# Shaping a minibinder against an ArsR-family regulator

The target was an ArsR-family transcriptional regulator from Arcobacteraceae, possibly just one domain of it: MVKKAKKDISKNKKNIDYQSKVFALLGSEVRFRIVYLLLNNKELCVCDFCDILEMNQSPISQHLRKLKDAGILENKREKLAIFYFIPYSMREILQLLINSKAKE

The starting design was a 66-residue minibinder: NETALERLKRFVESLDPSSPMGRFGRAMVEELEEALESGEMSEEEVEEFAALLLSILQMVHARQAQ

Predicted starting complex, target first:
């Protein structure tokens, strides 16, 4: 277990550096986790983020606003709820950046 | 000649500023310029990341224009 974890970290060090630059742009571990969740879930509402990240609605809403302003996510109203998602164009970009290798 | 950051900035300026890609590109250029100015990233690091980002944005943009 520990042996595999050390190998995985060493193998991905350069890719982690590029990923950290992408998400450090927005200056928040919380915003990184929001994007990560939306890459793994088609859409989530504010209450989903609050439950998963164990945070109150106000700070979550502020992070979502910053991500929306930077074009990383959008929202849509479905019935009585507002859902957030990564637009198709941005999903491909973010996945390519996350999966890109460091220059070597 | 022209640096990768300069090419990235020019490409981003050609995008619809209200589009998700346009907004993302502008945010990324601003962060790279700030990182270079503050010394958080070296010129070499900025060039490598800007080139990578430009290639990805151009590829996705071309696919979506189909």

The site included a largely hydrophobic stretch of target helix (M90, I93, L96, L97), a second helical patch (Y18, K21, L25), and the segment from K68 to E74. The binder met it mainly with helices 2 and 3. All structures and binding outcomes here were computed, and nothing was measured. Each round changed the best design so far, called the parent.

## Helix 2 and the interface rim

Round 1 made P20→H, and predicted binding was stronger. Proline had rested on target G71, P87 and M90. Histidine kept the last two and reached target E74, plausibly a good partner for a polar ring that can donate hydrogen bonds. H20 was carried forward.

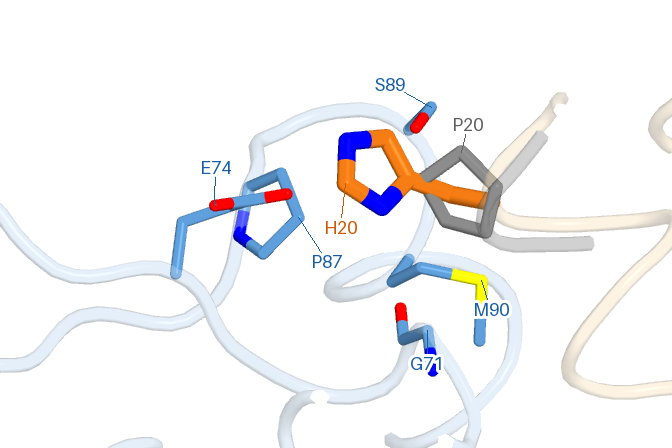
P20→H near target G71, E74, P87 and M90, with the old side chain gray, the new one orange and target residues blue. Dashes in these pictures mark polar contacts in a single prediction; the text goes by what most predictions agree on, which may be fewer bonds.

Round 2 combined E31→A with M59→L, giving a design more likely to bind, by the model. Binder position 31 touched target L25 before and after, while 59 had no lasting contact. Removing a charge beside a leucine may have helped, though neither substitution was tested alone. Both entered the parent.

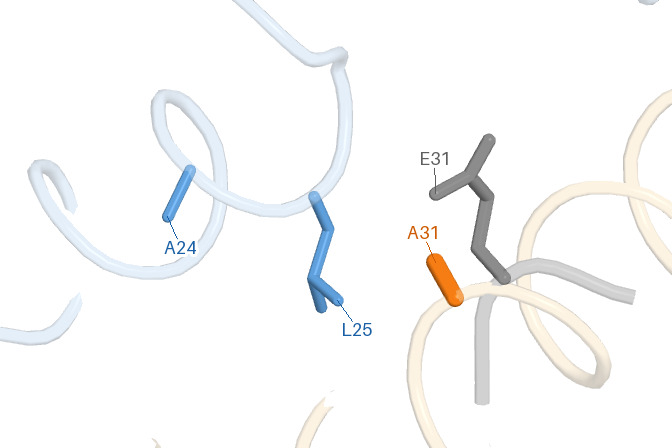
E31→A beside target A24 and L25.

In round 3, Q64→R weakened predicted binding. Glutamine, near the end of helix 3, had hydrogen-bonded to the backbone of target S89. Arginine gave up that bond for contact with target Y88 and a salt bridge to E92, apparently a poor trade. The parent kept Q64.

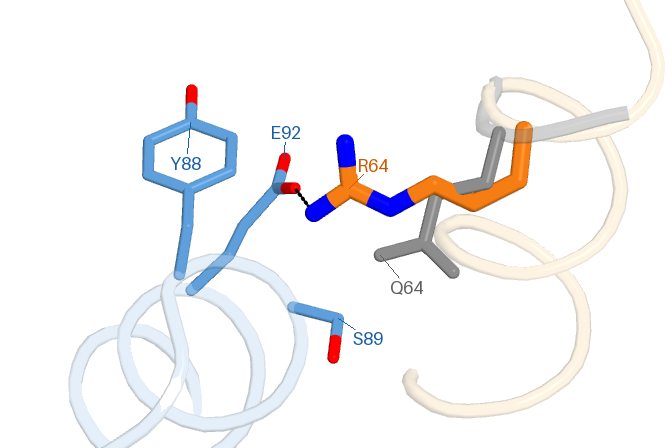
Q64→R with target Y88, S89 and E92.

## Position 20 and the target's E74

Round 4 tried H20→I, which was expected to be a much weaker binder. In the parent, histidine touched target G71, E74, P87 and M90 and hydrogen-bonded to E74. Isoleucine, unable to form that bond, retained only P87 and M90. Binder Q64 also lost its hold on target S89.

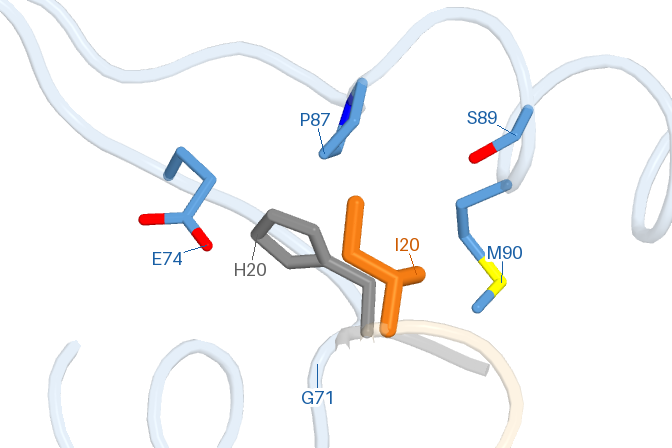
H20→I among target G71, E74, P87 and M90.

Round 5 restored proline with H20→P, and the design was less likely to bind, by the model. Proline touched target G71, P87 and M90 but not E74, supporting the idea that histidine's advantage lay in reaching the glutamate.

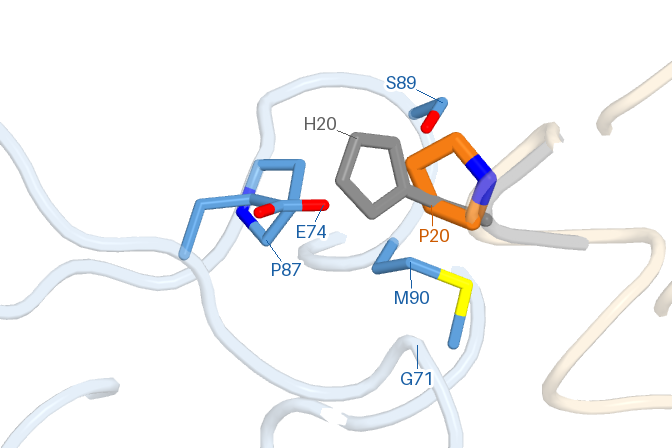
H20→P near target G71, E74, P87 and M90.

With H20→L in round 6, predicted binding was far weaker. Leucine touched only target G71 and P87, and binder M21 lost target I93. Since proline also lacked the hydrogen bond yet cost less, poor fit probably added to the penalty for both branched side chains. H20 stayed.

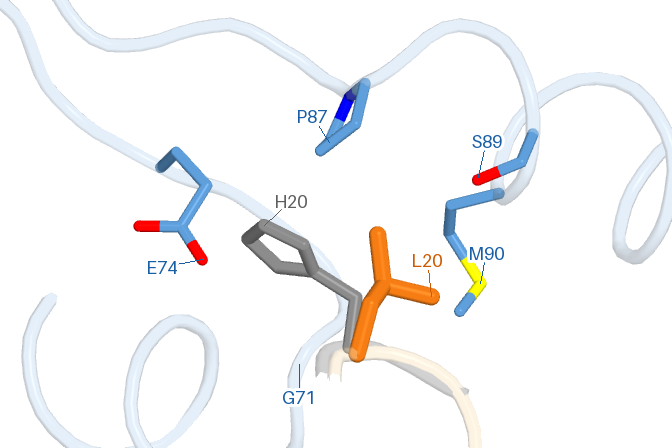
H20→L alongside target G71, E74, P87 and M90.

## The hydrophobic center

Round 7 introduced L53→Q, and the model rated it much less likely to bind. Leucine on helix 3 had packed against target L97. Glutamine only grazed that residue, and binder I56 lost it too. A polar amide seemed ill suited to this nonpolar surface, and the substitution was dropped.

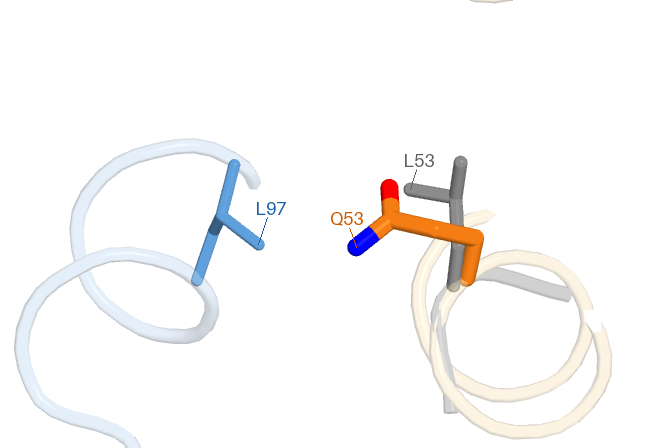
L53→Q opposite target L97.

The substitution in round 8, F49→M, was expected to make a stronger binder. Phenylalanine had touched target K21, V22, L25 and L97, whereas methionine lay against Y18, K21 and L25. A flexible chain may have fitted this patch better than a rigid ring. M49 joined the parent.

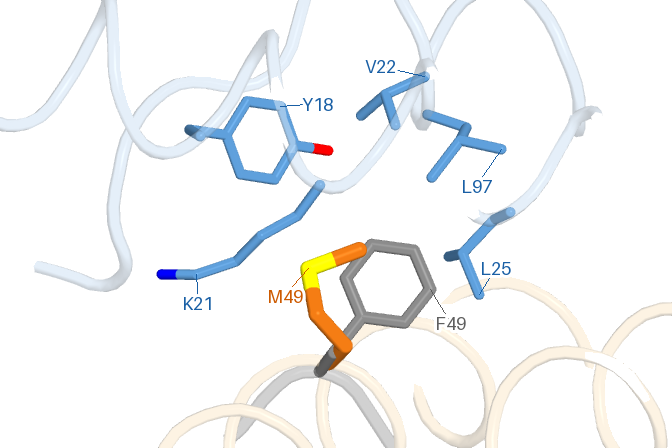
F49→M among target Y18, K21, V22, L25 and L97.

Predicted binding weakened in round 9, with L53→F. The ring kept target L97 and added L25, but binder M28 lost its own contact with L25, suggesting crowding. Together with the glutamine result, this pointed to a need for a medium-sized hydrophobic residue, and L53 remained.

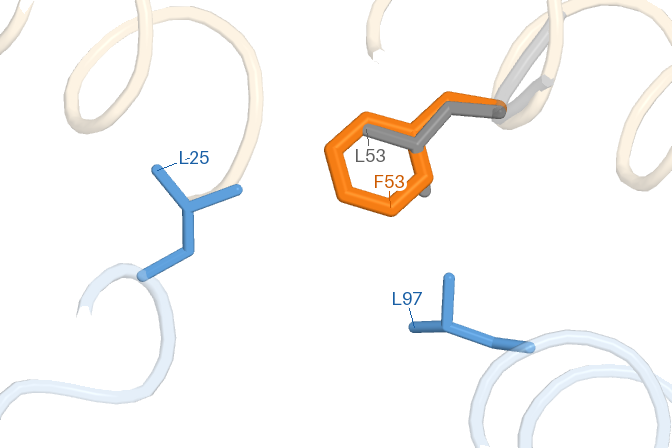
L53→F with target L25 and L97.

Round 10 paired F24→E with Q64→L, and the design was far less likely to bind, by the model. Binder F24 had nestled against target I72, M90, I93 and L94, and Q64 had bonded to S89. The variant could not be placed reliably on the target. Putting a charge into that hydrophobic pocket was the likeliest cause, although the pairing left this unproven. Neither was kept.

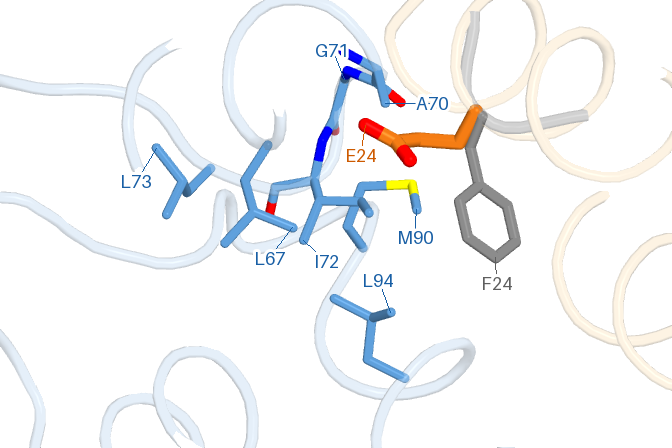
F24→E, with the variant overlaid on the parent's pose, near target A70, I72, M90 and L94.

Round 11 made A27→I, for weaker predicted binding. Both side chains touched only target A70, so the contacts offered no clear explanation. The small alanine, which stayed, may simply have let helix 2 sit closer.

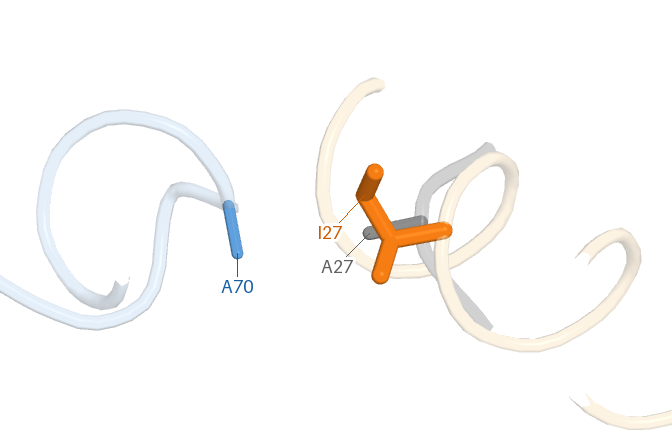
A27→I facing target A70.

In round 12, I56→E was expected to bind much more weakly. Isoleucine had spanned target I93, L96 and L97. Glutamate lost L97, and binder M21 lost I93. Holding a carboxylate against these hydrocarbon side chains probably cost hydration with little in return, and I56 was retained.

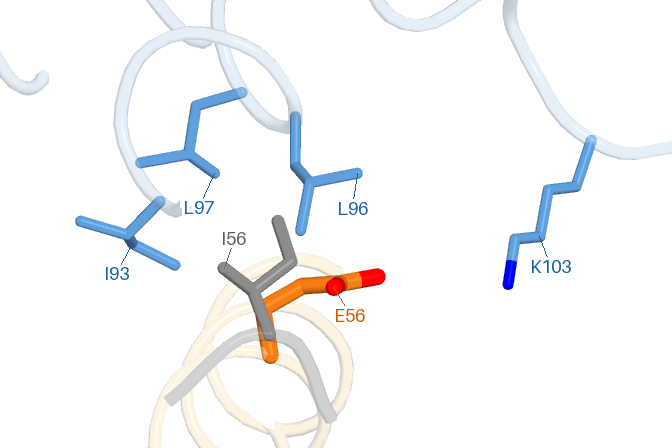
I56→E near target I93, L96, L97 and K103.

Round 13 combined I56→L and R63→A, and predicted binding again fell sharply. Leucine kept only target L96 of isoleucine's three partners, while alanine gave up the salt bridge to target E92. Either loss could have mattered, and both substitutions were discarded.

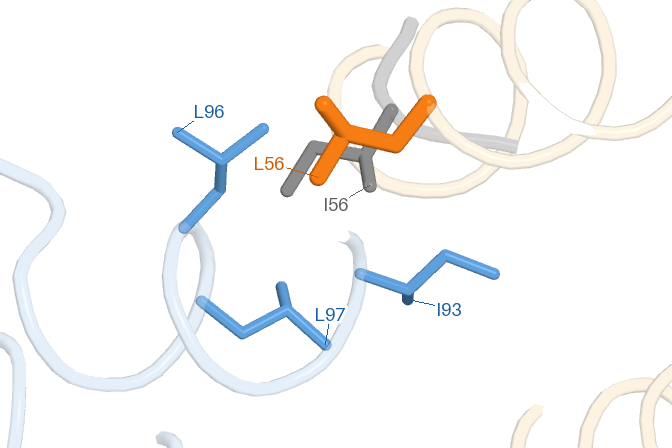
I56→L against target I93, L96 and L97.

M28→L, in round 14, left the design much less likely to bind, by the model. Both residues packed against target L25, so the contacts did not account for the drop. Methionine's unbranched shape may have mattered, and the parent kept it.

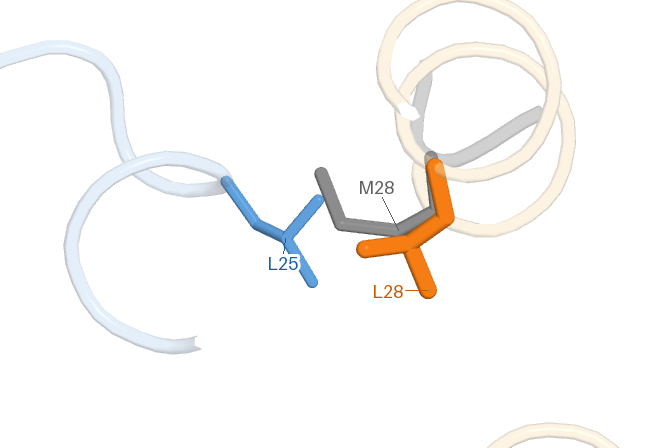
M28→L beside target L25.

Round 15 made F24→Y and E45→K, yielding what was expected to be a far weaker binder. Tyrosine kept the backbone hydrogen bond to target A70 and most of the packing, exchanging target L94 for L97. Lysine lost the contact that E45 had made with target K21. A hydroxyl in a nonpolar pocket and a positive charge near a lysine were both plausible liabilities, and the pair was set aside.

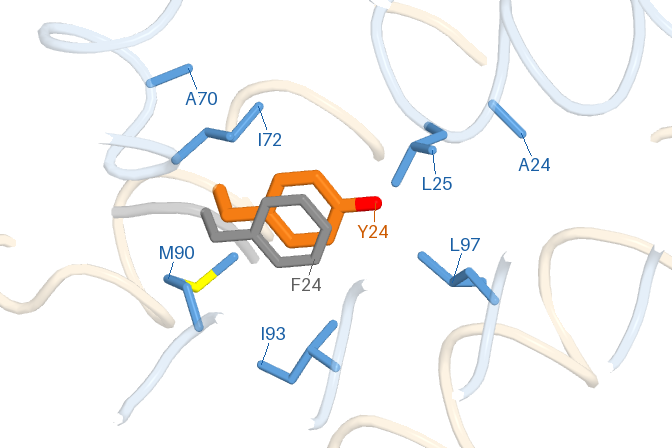
F24→Y among target A70, I72, M90, I93 and L97.

## The edges of the interface

Round 16 brought A31→L and Q64→M, and predicted binding was weaker. Leucine touched target L25, as alanine had. Methionine stayed against target S89 but lost the backbone hydrogen bond, echoing arginine. Binder F24 also lost target L94. The two effects could not be separated, and the parent stood.

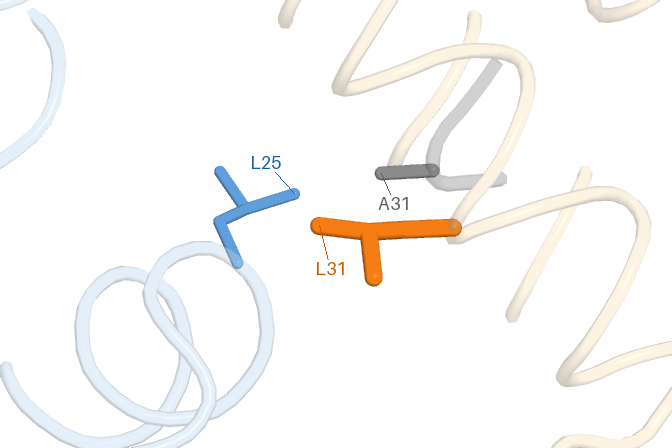
A31→L next to target L25.

With H20→N and A27→V in round 17, the design was less likely to bind, by the model. Asparagine preserved the hydrogen bond to target E74 and added one to the G71 backbone, but lost P87. Valine still touched target A70. Either the missing ring or extra bulk at 27, as with isoleucine, could have been responsible. Neither was adopted.

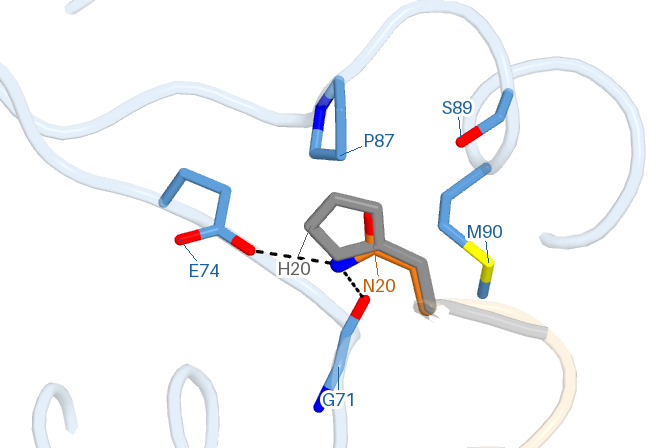
H20→N with target G71, E74, P87 and M90.

Round 18 paired R23→M with E33→R, and predicted binding was stronger. Methionine kept arginine's contact with target G71 but gave up its salt bridge to E74. Binder position 33 had no lasting target contact in either form. Elsewhere, binder E48 gained a salt bridge to target K21, which may have contributed, but neither substitution could be credited alone. Both were kept.

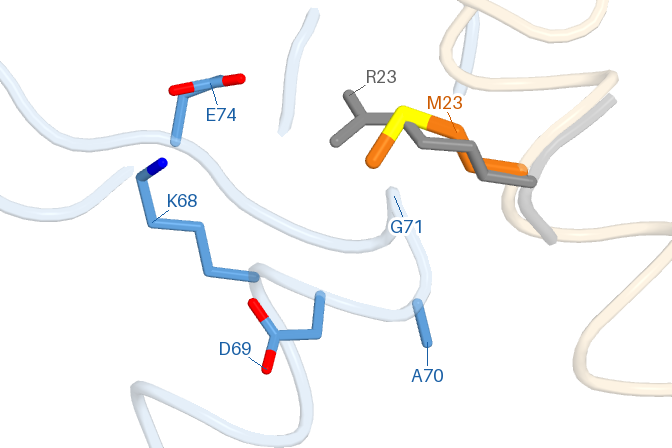
R23→M near target K68, D69, A70, G71 and E74.

## What the target wants

The best design carried P20→H, R23→M, E31→A, E33→R, F49→M and M59→L. Its interface was confidently modelled, and it was expected to be a much stronger binder than the start: NETALERLKRFVESLDPSSHMGMFGRAMVEALREALESGEMSEEEVEEMAALLLSILQLVHARQAQ

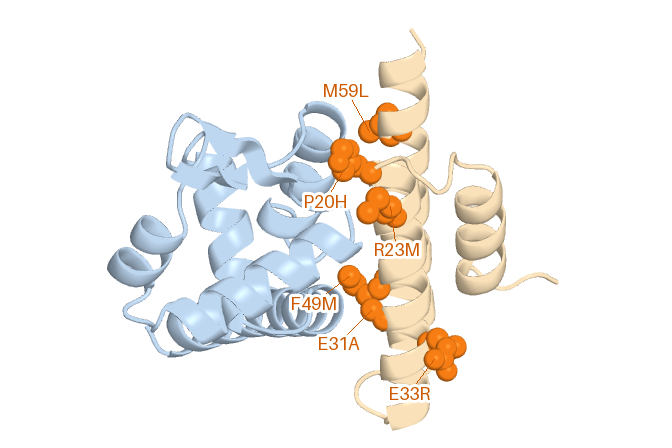
The whole final complex, with the target pale blue, the binder pale orange and side chains that differ from the start as orange spheres.

The predictions favored a closely fitted hydrophobic center. Binder F24 occupied the pocket formed by target I72, M90, I93 and L94, while binder L53 and I56 covered target L97 and its neighbors. On the target's other helical patch, methionine was preferred at binder positions 28 and 49, facing L25 and Y18/K21 respectively. A small alanine suited position 27, opposite target A70.

Around that center, the model favored histidine at binder position 20, combining ring packing with a hydrogen bond to target E74, and glutamine at 64, bonded to the target S89 backbone. Binder R63 against target E92, and binder E45 and E48 near target K21, supplied complementary charges, though their individual value was not isolated.

The predictions argued against polar or charged side chains in the center, extra bulk at 27 or 53, and branched hydrophobic residues at 20. They also gave reason not to assume that similar side chains are interchangeable, or that an added salt bridge means a better design.